How does a protein take hold of a surface that is part oil and part charge? Our site sets hydrophobic helical side chains beside loops that carry aromatic rings, charged groups and bare backbone, and a partner has to pay for the water it strips from each polar group. The target is a response regulatory domain-containing protein from Burkholderiaceae, and the binder is a nanobody of 115 residues.

The target sequence: MPRLEKQLQDQRVMVVEDDYLVALALSSLLEEAGASVVGPISRAQEAVTLIEEGKEHIDAAILDVDLNGEKSYAVADALASRRIRFVFATGYGADAVAQPYRHYPRCQKPFDHQALFRALMAQGN

The starting nanobody: QLQLVESGGGLVQAGGSMRLSCAASRNVRYFYMGWHRQAPGKQRELVAKIEGDSTDYADSVKGRFTISRDNTKNTVYLQMNSLKVEDTAVYYCAASIFAGGPDYWGQGTQVTVSS

Predicted starting complex, target first:
């Protein structure tokens, strides 16, 4: 893999993902890029609680659209209400994002890490 | 927690065909899946990869090899046609979460193409 050059230095990035291997790989990728990981969190309600409590600083999030068979829109709403930028991680063949949420950036799994970083950073200059 | 097991290798005459299978121990529909090969004395090289419906091939096998998958069986296939002696190698199934390179490897299956 190409060297990441600390593209996410000092960013605190929340990972909300129910697949353990994907969550571990994302966490490792983010840390190699200089970020700190908030989570990973596998359950939507746990993520919402952490966001709403406001005790952890979160600069950005990677949010799986499907968490354990349910859409993660409650998590997206919580992030948006706190003005935390995020990117949806979408699955192949099950990528229908409901109309109100289609304006958020998306990355299809399996990930291209540069595309993921571009999507994650696009709104946070 | 991902295991990959190849099958279908063996001896085949030049010009012949062979189909390799790679059985995954879990759902891999969100993984990059691929086949690599290592000929005697050479470095392991990418042969074919598949991501969703998108496929990519090494130049040396384009038009002769086809990668495909059946997600209901967690299985990836490599159909090899018009085989050449230079296709002789150990063929490895590989998987990754990111595009950069494989994280998981099978044990390999020998393909020997005789003239």
């Amino acid at each position: 893999m190409p060297r990441l050059e600390k593209q996410l230095q000092d960013q605190r990035v929340m990972v909300v993902e129910d697949d353990y291997l994907v969550a571990l790989a994302l966490s490792s990728l983010l840390e190699e890029a200089g970020a700190s990981v908030v989570g990973p969190i596998s359950r939507a309600q746990e993520a919402v609680t952490l966001i709403e409590e406001g005790k952890e600083h979160i600069d950005a999030a990677i949010l799986d659209v499907d968490l354990n068979g349910e859409k993660s829109y409650a998590v997206a709403d919580a992030l948006a209400s706190r003005r935390i930028r995020f990117v949806f991680a979408t699955g192949y063949g099950a990528d229908a994002v409901a109309q109100p949420y289609r304006h958020y950036p998306r990355c299809q799994k399996p990930f291209d890490h540069q595309a993921l970083f571009r999507a994650l950073m696009a709104q946070g200059n | 927690q991902l295991q990959l097991v190849e099958s279908g290798g063996g001896l085949v005459q030049a010009g012949g065909s062979m189909r390799l299978s790679c059985a995954a121990s879990r759902n891999v529909r969100y993984f990059y899946m691929g086949w690599h090969r290592q000929a005697p004395g050479k470095q392991r090289e990418l042969v074919a990869k598949i991501e969703g419906d998108s496929t990519d091939y090494a130049d040396s096998v384009k038009g002769r090899f086809t990668i495909s998958r059946d997600n209901t069986k967690n299985t990836v296939y490599l159909q090899m046609n018009s085989l050449k002696v230079e296709d002789t190698a150990v063929y490895y199934c590989a998987a990754s979460i990111f595009a950069g390179g494989p994280d998981y490897w099978g044990q390999g299956t020998q393909v020997t193409v005789s003239s």

Every structure and outcome we discuss is computed, by predicting the complex and assessing its interface, and none is measured. Numbering runs sequentially along each chain, without an antibody scheme. Mutations are always in the binder, and each variant is built on and compared with the best design so far, the incumbent.

## Variant 1: positions 97 and 98

Here is the binder carrying valine in place of Ile97 and leucine in place of Phe98, which is predicted to underperform the incumbent. Both positions lie in CDR3, the third binding loop. Ile97 rests on the target's Leu21, Val22 and Ala25, and Phe98 sits among its Ala25, Leu26, Leu29 and Phe111. Smaller side chains may fill this hydrophobic patch less well, but the variant has no reliable pose, and we cannot separate the mutations.

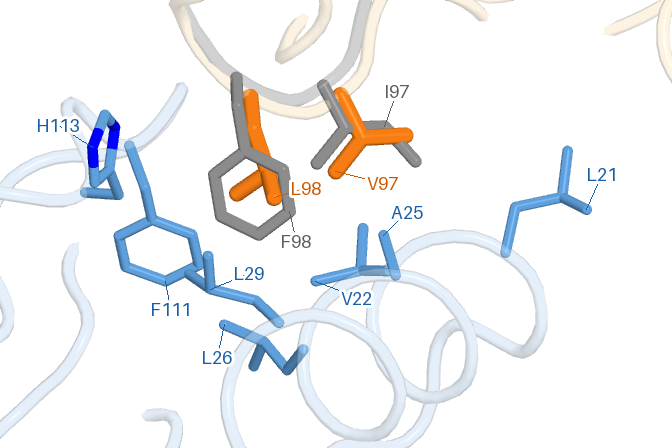
Valine in place of Ile97 and leucine in place of Phe98, with old side chains gray, new ones orange, and target residues, including Ala25 and Phe111, blue. Dashes in these pictures mark polar contacts in a single prediction; a bond that most other predictions lack is treated as absent in the text.

## Variant 2: position 98

The binder with tyrosine in place of Phe98 should bind far less avidly than the incumbent. We have added only a hydroxyl. No dependable structure emerges, but plausibly a polar group is costly to bury beside the target's leucines.

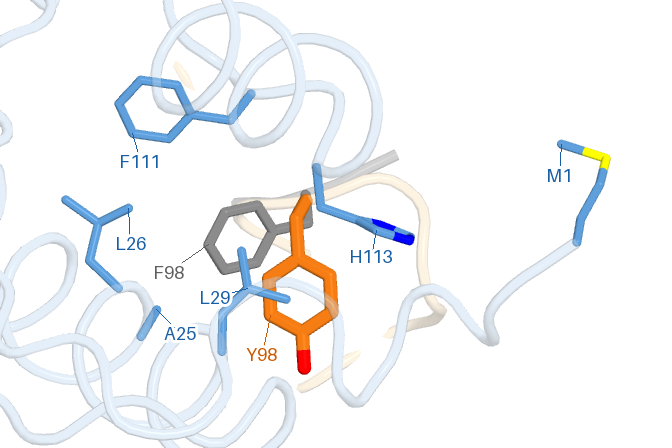
Tyrosine in place of Phe98, with target Leu26, Leu29 and Phe111.

## Variant 3: positions 52 and 97

Isoleucine in place of Gly52, with arginine in place of Ile97, is expected to lower affinity sharply. Gly52, in CDR2, only grazes target Tyr92, whereas Ile97 lies against a nonpolar helix face. A long, charged side chain seems ill suited to that face, though the pose is uncertain and either mutation could contribute.

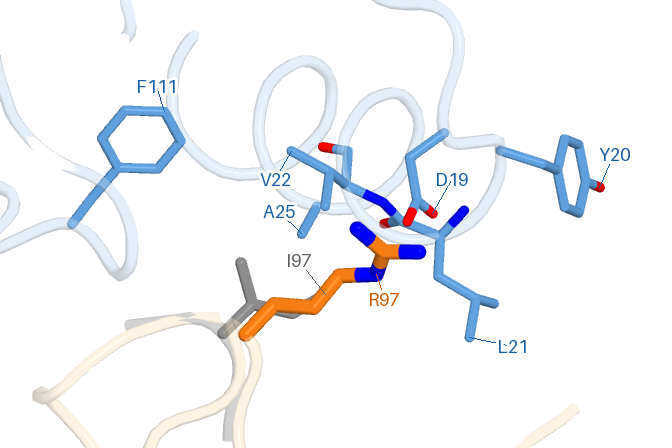
Arginine in place of Ile97, laid onto the incumbent's pose near target Leu21, Val22 and Ala25.

## Variant 4: positions 32 and 52

Phenylalanine in place of both Tyr32 and Gly52 likely disfavors complex formation. Tyr32, in CDR1, leans on target Pro110 and Phe111 and hydrogen-bonds to the latter's backbone. Phenylalanine lacks the hydroxyl for that bond, and a ring at 52 needs room. Without a trustworthy pose, both explanations stay open.

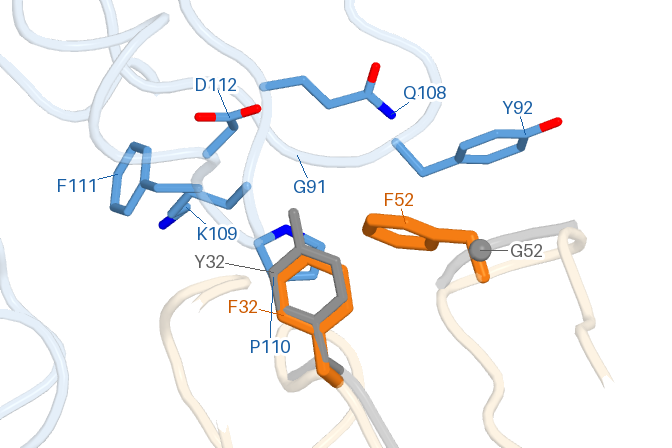
Phenylalanine in place of Tyr32 and Gly52, with target Tyr92, Pro110 and Phe111.

## Variant 5: position 30

With aspartate in place of Tyr30, predicted affinity is higher than the incumbent's. This CDR1 tyrosine lies against the target's Gly91, Tyr92 and Lys109. Aspartate still touches Lys109, forms a salt bridge with it, and hydrogen-bonds to the Tyr92 backbone. Matching the charge apparently outweighs losing the ring, even though binder Tyr32 gives up its hydrogen bond. We carry Asp30 forward.

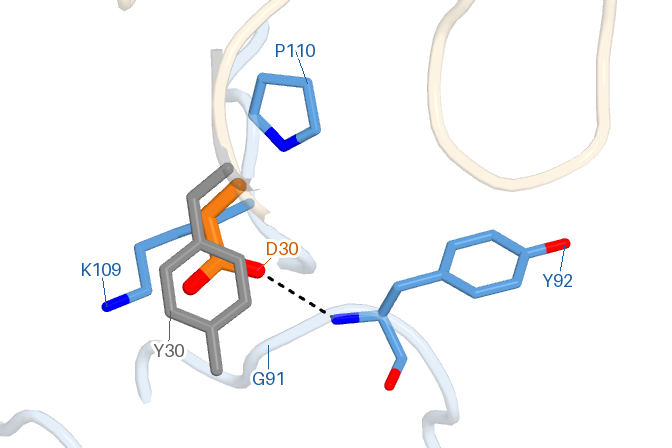
Aspartate in place of Tyr30, with target Gly91, Tyr92 and Lys109.

## Variant 6: positions 97 and 102

Modelling valine in place of Ile97 and tryptophan in place of Pro102 suggests better binding. In the incumbent, Ile97 touches target Leu21 and Ala25; valine touches Val22 and Ala25 and keeps the backbone hydrogen bond to Phe111. Binder Tyr32 also regains its bond. Neither residue at 102, in CDR3, makes lasting contact with the target, so the contacts do not tell us which mutation helps. We keep both.

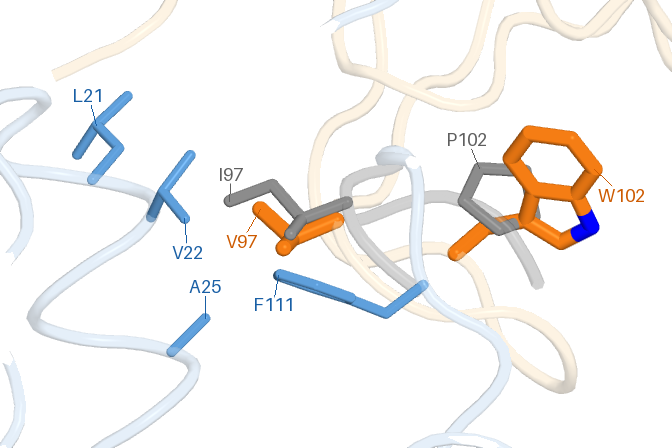
Valine in place of Ile97 and tryptophan in place of Pro102, with target Val22, Ala25 and Phe111.

## Variant 7: positions 26 and 98

Now take the binder carrying glutamate in place of Arg26 and tyrosine in place of Phe98, which is predicted to fall far behind the incumbent. Arg26, in CDR1, forms a salt bridge with target Asp19 and touches Leu21. Glutamate would put like charges together. But the pose is unresolved, and the tyrosine could account for the drop alone.

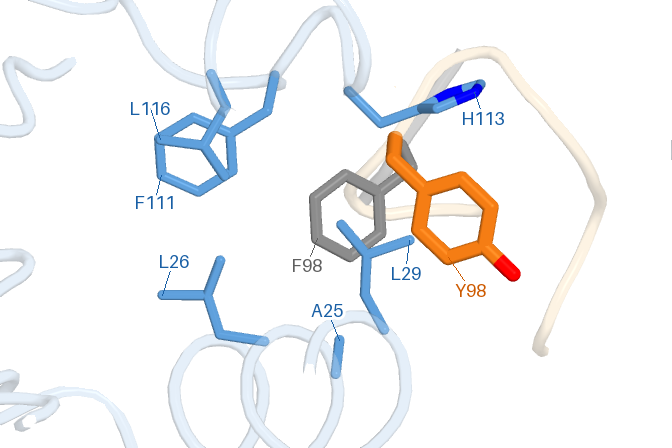
Tyrosine in place of Phe98, with target Leu26, Leu29 and Leu116.

## Variant 8: position 98

The binder with threonine in place of Phe98 should hold the target much less avidly. The phenyl ring reaches from the target's helix across to its Phe111. A short, polar side chain presumably cannot span that space, although we have no settled structure to check.

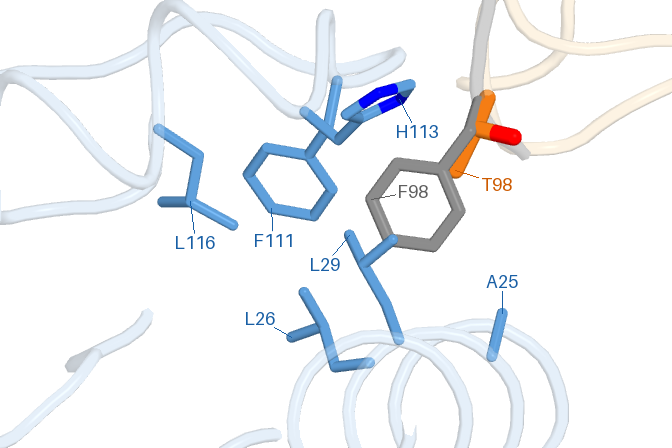
Threonine in place of Phe98, with target Ala25, Leu29 and Phe111.

## Variant 9: positions 53 and 97

Glutamate in place of Asp53, with serine in place of Val97, is expected to weaken binding greatly. Asp53, in CDR2, touches and hydrogen-bonds to target Tyr92, and an extra methylene could misplace its carboxylate. Serine would offer a hydroxyl to the target's nonpolar Val22 and Ala25. Both are inferences, since the variant finds no convincing pose.

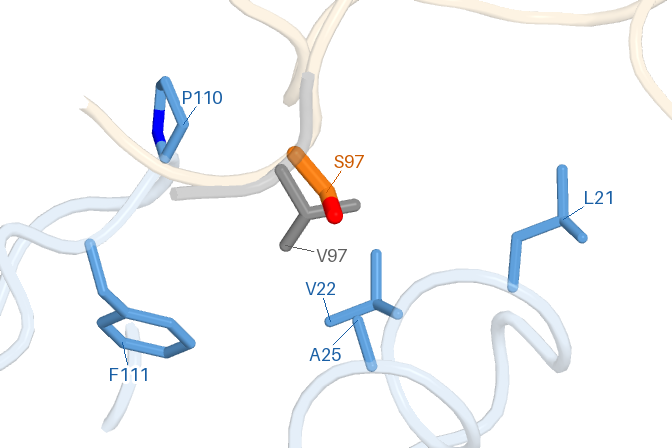
Serine in place of Val97, with target Val22, Ala25 and Phe111.

## Variant 10: position 98

Tyrosine in place of Phe98, alone on the present incumbent, likely disfavors complex formation strongly. This time we have a pose. The ring keeps its neighbours and adds target His113, and the tyrosine hydrogen-bonds to the backbone of Ala25 and Leu26. Elsewhere, binder Arg29 leaves target Tyr92. Why would new bonds not help? Perhaps a helical backbone, already bonded to itself, repays little of the cost of burying a hydroxyl.

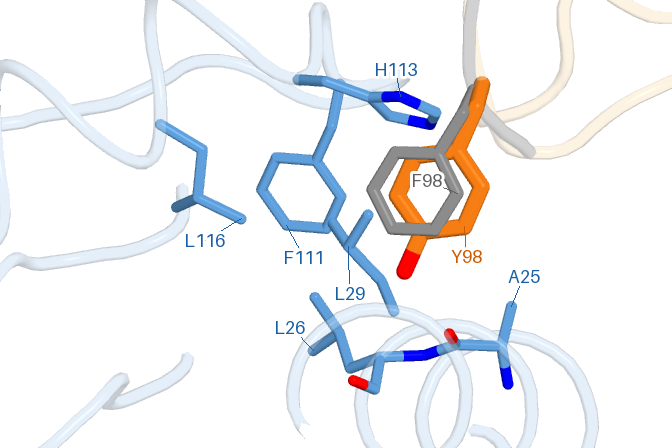
Tyrosine in place of Phe98, with target Ala25, Leu26 and His113.

## Variant 11: positions 52 and 104

With alanine in place of Gly52 and isoleucine in place of Tyr104, computed affinity is lower. Position 52 loses its faint contact with target Tyr92. In CDR3, isoleucine settles on target Leu21, which the tyrosine only brushes, and binder Phe31 gains target Val22. However, the binder's Arg26 leaves Leu21, its Glu51 leaves Pro110, and its Asp30 loses the bond to Tyr92. Those scattered losses may outweigh the gains.

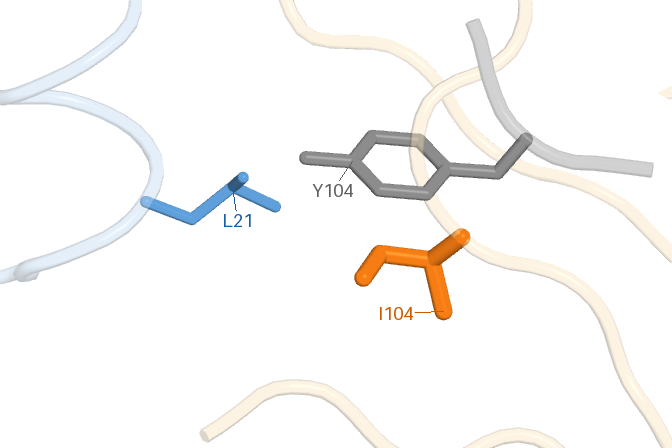
Isoleucine in place of Tyr104, with target Leu21.

## Variant 12: position 52

Modelling alanine in place of Gly52 by itself suggests essentially unchanged binding. Alanine meets target Tyr92 while binder Arg29 loses it, perhaps an even trade. This points to Ile104, alone or in combination, as the previous variant's liability. The incumbent keeps its glycine.

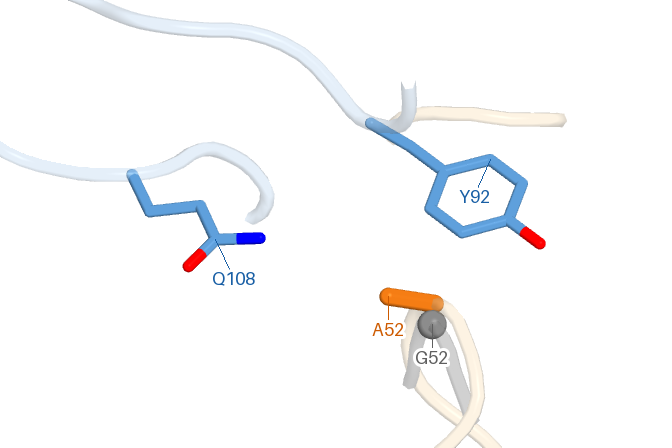
Alanine in place of Gly52, with target Tyr92 and Gln108.

## Variant 13: positions 97 and 104

Here the binder carries glutamate in place of Val97 and isoleucine in place of Tyr104, and is predicted to underperform by a wide margin. Ile104 is already suspect. A carboxylate against target Val22 and Ala25 would plausibly add the cost of an unpaired buried charge, though no reliable pose confirms it.

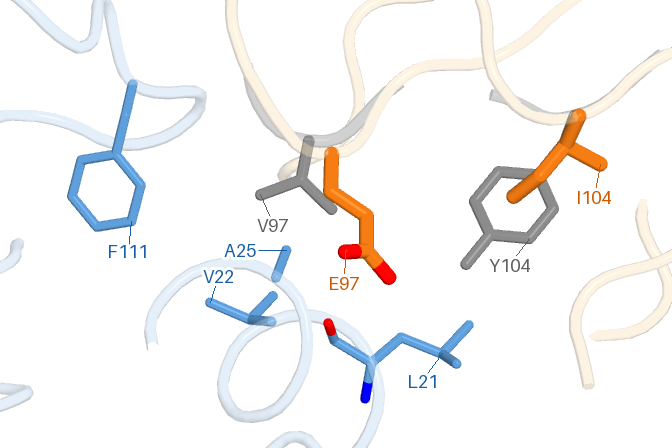
Glutamate in place of Val97 and isoleucine in place of Tyr104, laid onto the incumbent's pose near target Leu21, Val22 and Ala25.

## Variant 14: positions 52 and 98

The binder with tyrosine in place of Gly52 and asparagine in place of Phe98 should bind far less avidly. We cannot place it on the target with confidence. A small amide probably fails to replace the ring's hydrophobic contacts, and any effect of added bulk near target Tyr92 is hidden in the pair.

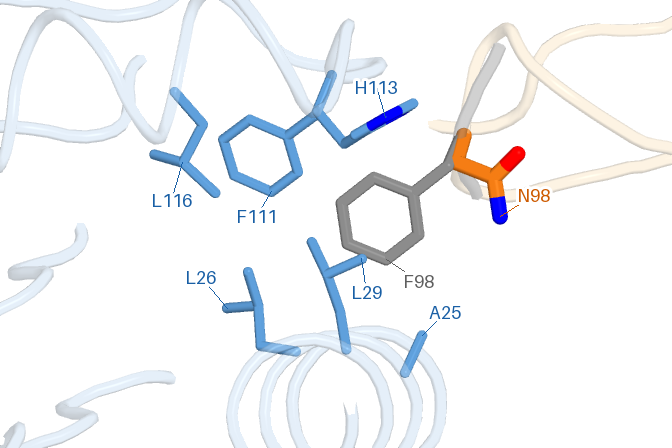
Asparagine in place of Phe98, laid onto the incumbent's pose near target Leu26, Leu29 and Phe111.

## Variant 15: positions 30 and 98

Tyrosine in place of Asp30, with leucine in place of Phe98, is expected to cut affinity steeply. Tyrosine resumes its old contacts, giving up the salt bridge to target Lys109 and the bond to Tyr92. Leucine reaches target Ala25, Leu29 and Phe111 but misses Leu26. Binder Arg29 and Asp53 also let go of Tyr92, although the Gly52 backbone gains a bond to it. Both mutations probably cost something.

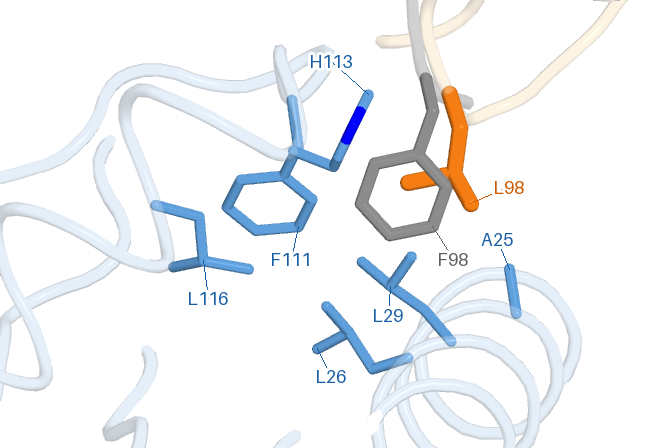
Leucine in place of Phe98, with target Leu26, Leu29 and Phe111.

## Variant 16: positions 51 and 52

Alanine in place of Glu51, with arginine in place of Gly52, likely favors complex formation. Alanine preserves this CDR2 position's contact with target Pro110. Where glycine hardly reaches the target, arginine lies along Tyr92, Gln108 and Pro110 and hydrogen-bonds to the Lys109 backbone. Its long stem and donor-rich tip seem to suit these loops, but removing the glutamate may help too. Both mutations go forward.

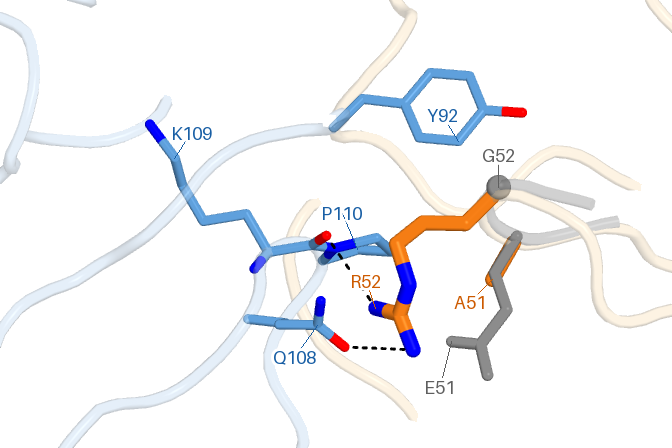
Alanine in place of Glu51 and arginine in place of Gly52, with target Tyr92, Gln108, Lys109 and Pro110.

## Variant 17: positions 26 and 31

With aspartate in place of Arg26 and histidine in place of Phe31, predicted affinity is far lower. Both CDR1 positions still touch target Leu21, but the salt bridge to Asp19 is gone, and binder Asp30 now sits close to that same negative charge. New contacts from binder Asn71 to target Tyr92, and from Val97 to Phe111, apparently do not compensate. Charge is the likeliest explanation, though histidine may share the blame.

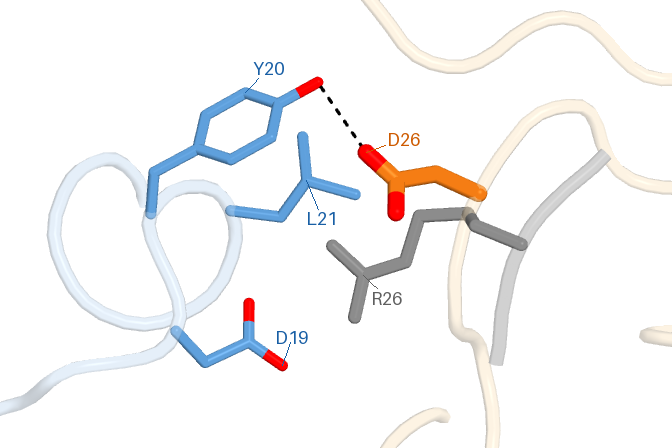
Aspartate in place of Arg26, with target Asp19, Tyr20 and Leu21.

## Variant 18: positions 51 and 97

Modelling phenylalanine in place of both Ala51 and Val97 suggests much poorer binding. These small residues already touch the target, the first at Pro110 and the second at Val22 and Ala25. A ring at either might push the surfaces apart, but we have no firm pose to show it.

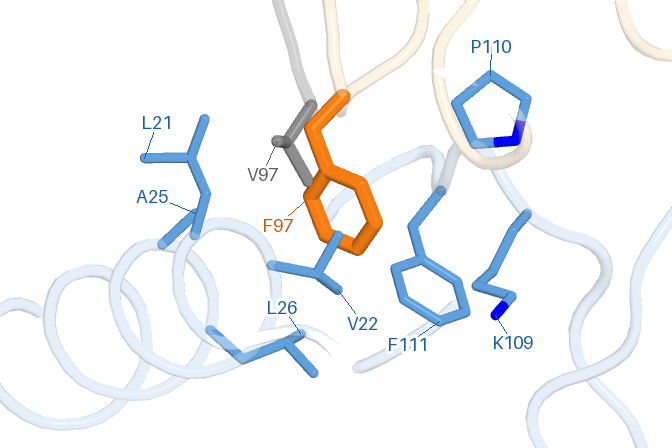
Phenylalanine in place of Val97, with target Val22, Ala25 and Phe111.

## Variant 19: position 98

Consider the binder carrying proline in place of Phe98, which is predicted to trail the incumbent badly. No credible pose emerges. Proline removes the aromatic ring and constrains the chain, which could disturb the backbone bonds that neighbouring Val97 and Ala99 make with target Phe111.

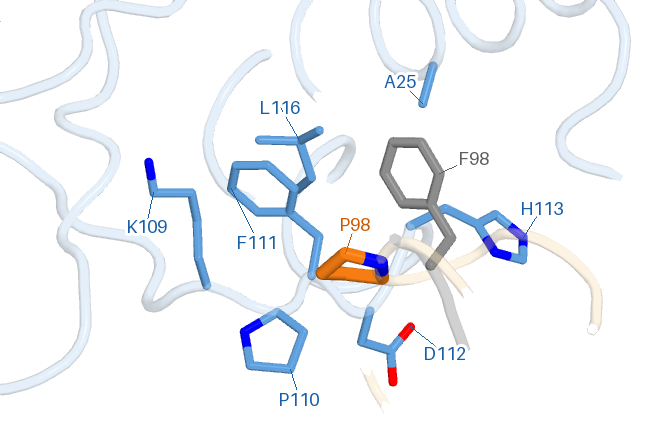
Proline in place of Phe98, laid onto the incumbent's pose near target Ala25, Phe111 and His113.

## What the predictions favor

The best design is variant 16, which differs from the start by Asp30, Ala51, Arg52, Val97 and Trp102. It is predicted to bind far better than the start, and its interface is modelled with confidence.

Its sequence: QLQLVESGGGLVQAGGSMRLSCAASRNVRDFYMGWHRQAPGKQRELVAKIARDSTDYADSVKGRFTISRDNTKNTVYLQMNSLKVEDTAVYYCAASVFAGGWDYWGQGTQVTVSS

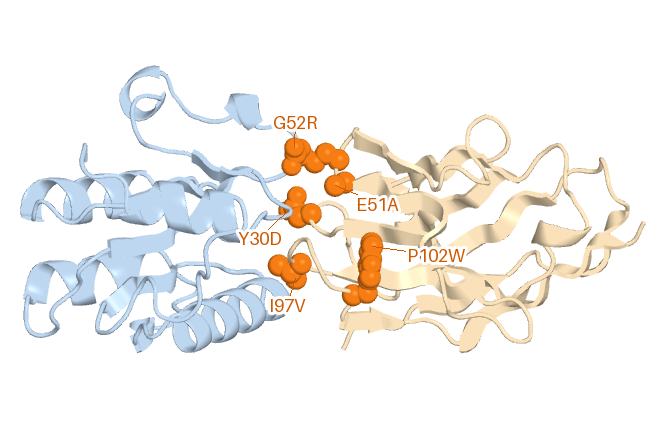
The final complex, with the target pale blue, the binder pale orange, and side chains that differ from the start as orange spheres.

So what does this target want? In the binder's CDR3, the predictions favor phenylalanine at 98 and a compact hydrophobic residue at 97, with the backbones of 97 and 99 bonded to target Phe111. Every variant that replaces Phe98 ranks lower, as does every one with a polar, charged or aromatic residue at 97, although those changes at 97 always come with a second mutation.

Around that core, they favor matched charges and hydrogen bonds: binder Arg26 facing target Asp19, Asp30 facing Lys109, Tyr32 bonded to the Phe111 backbone, and Asp53 bonded to Tyr92. Arginine at 52, paired with alanine at 51, extends the binder's contact with the target's loops. The predictions counsel caution over an acid at 26 or isoleucine at 104 and, most consistently, against shrinking the ring at 98 or giving it even one hydroxyl.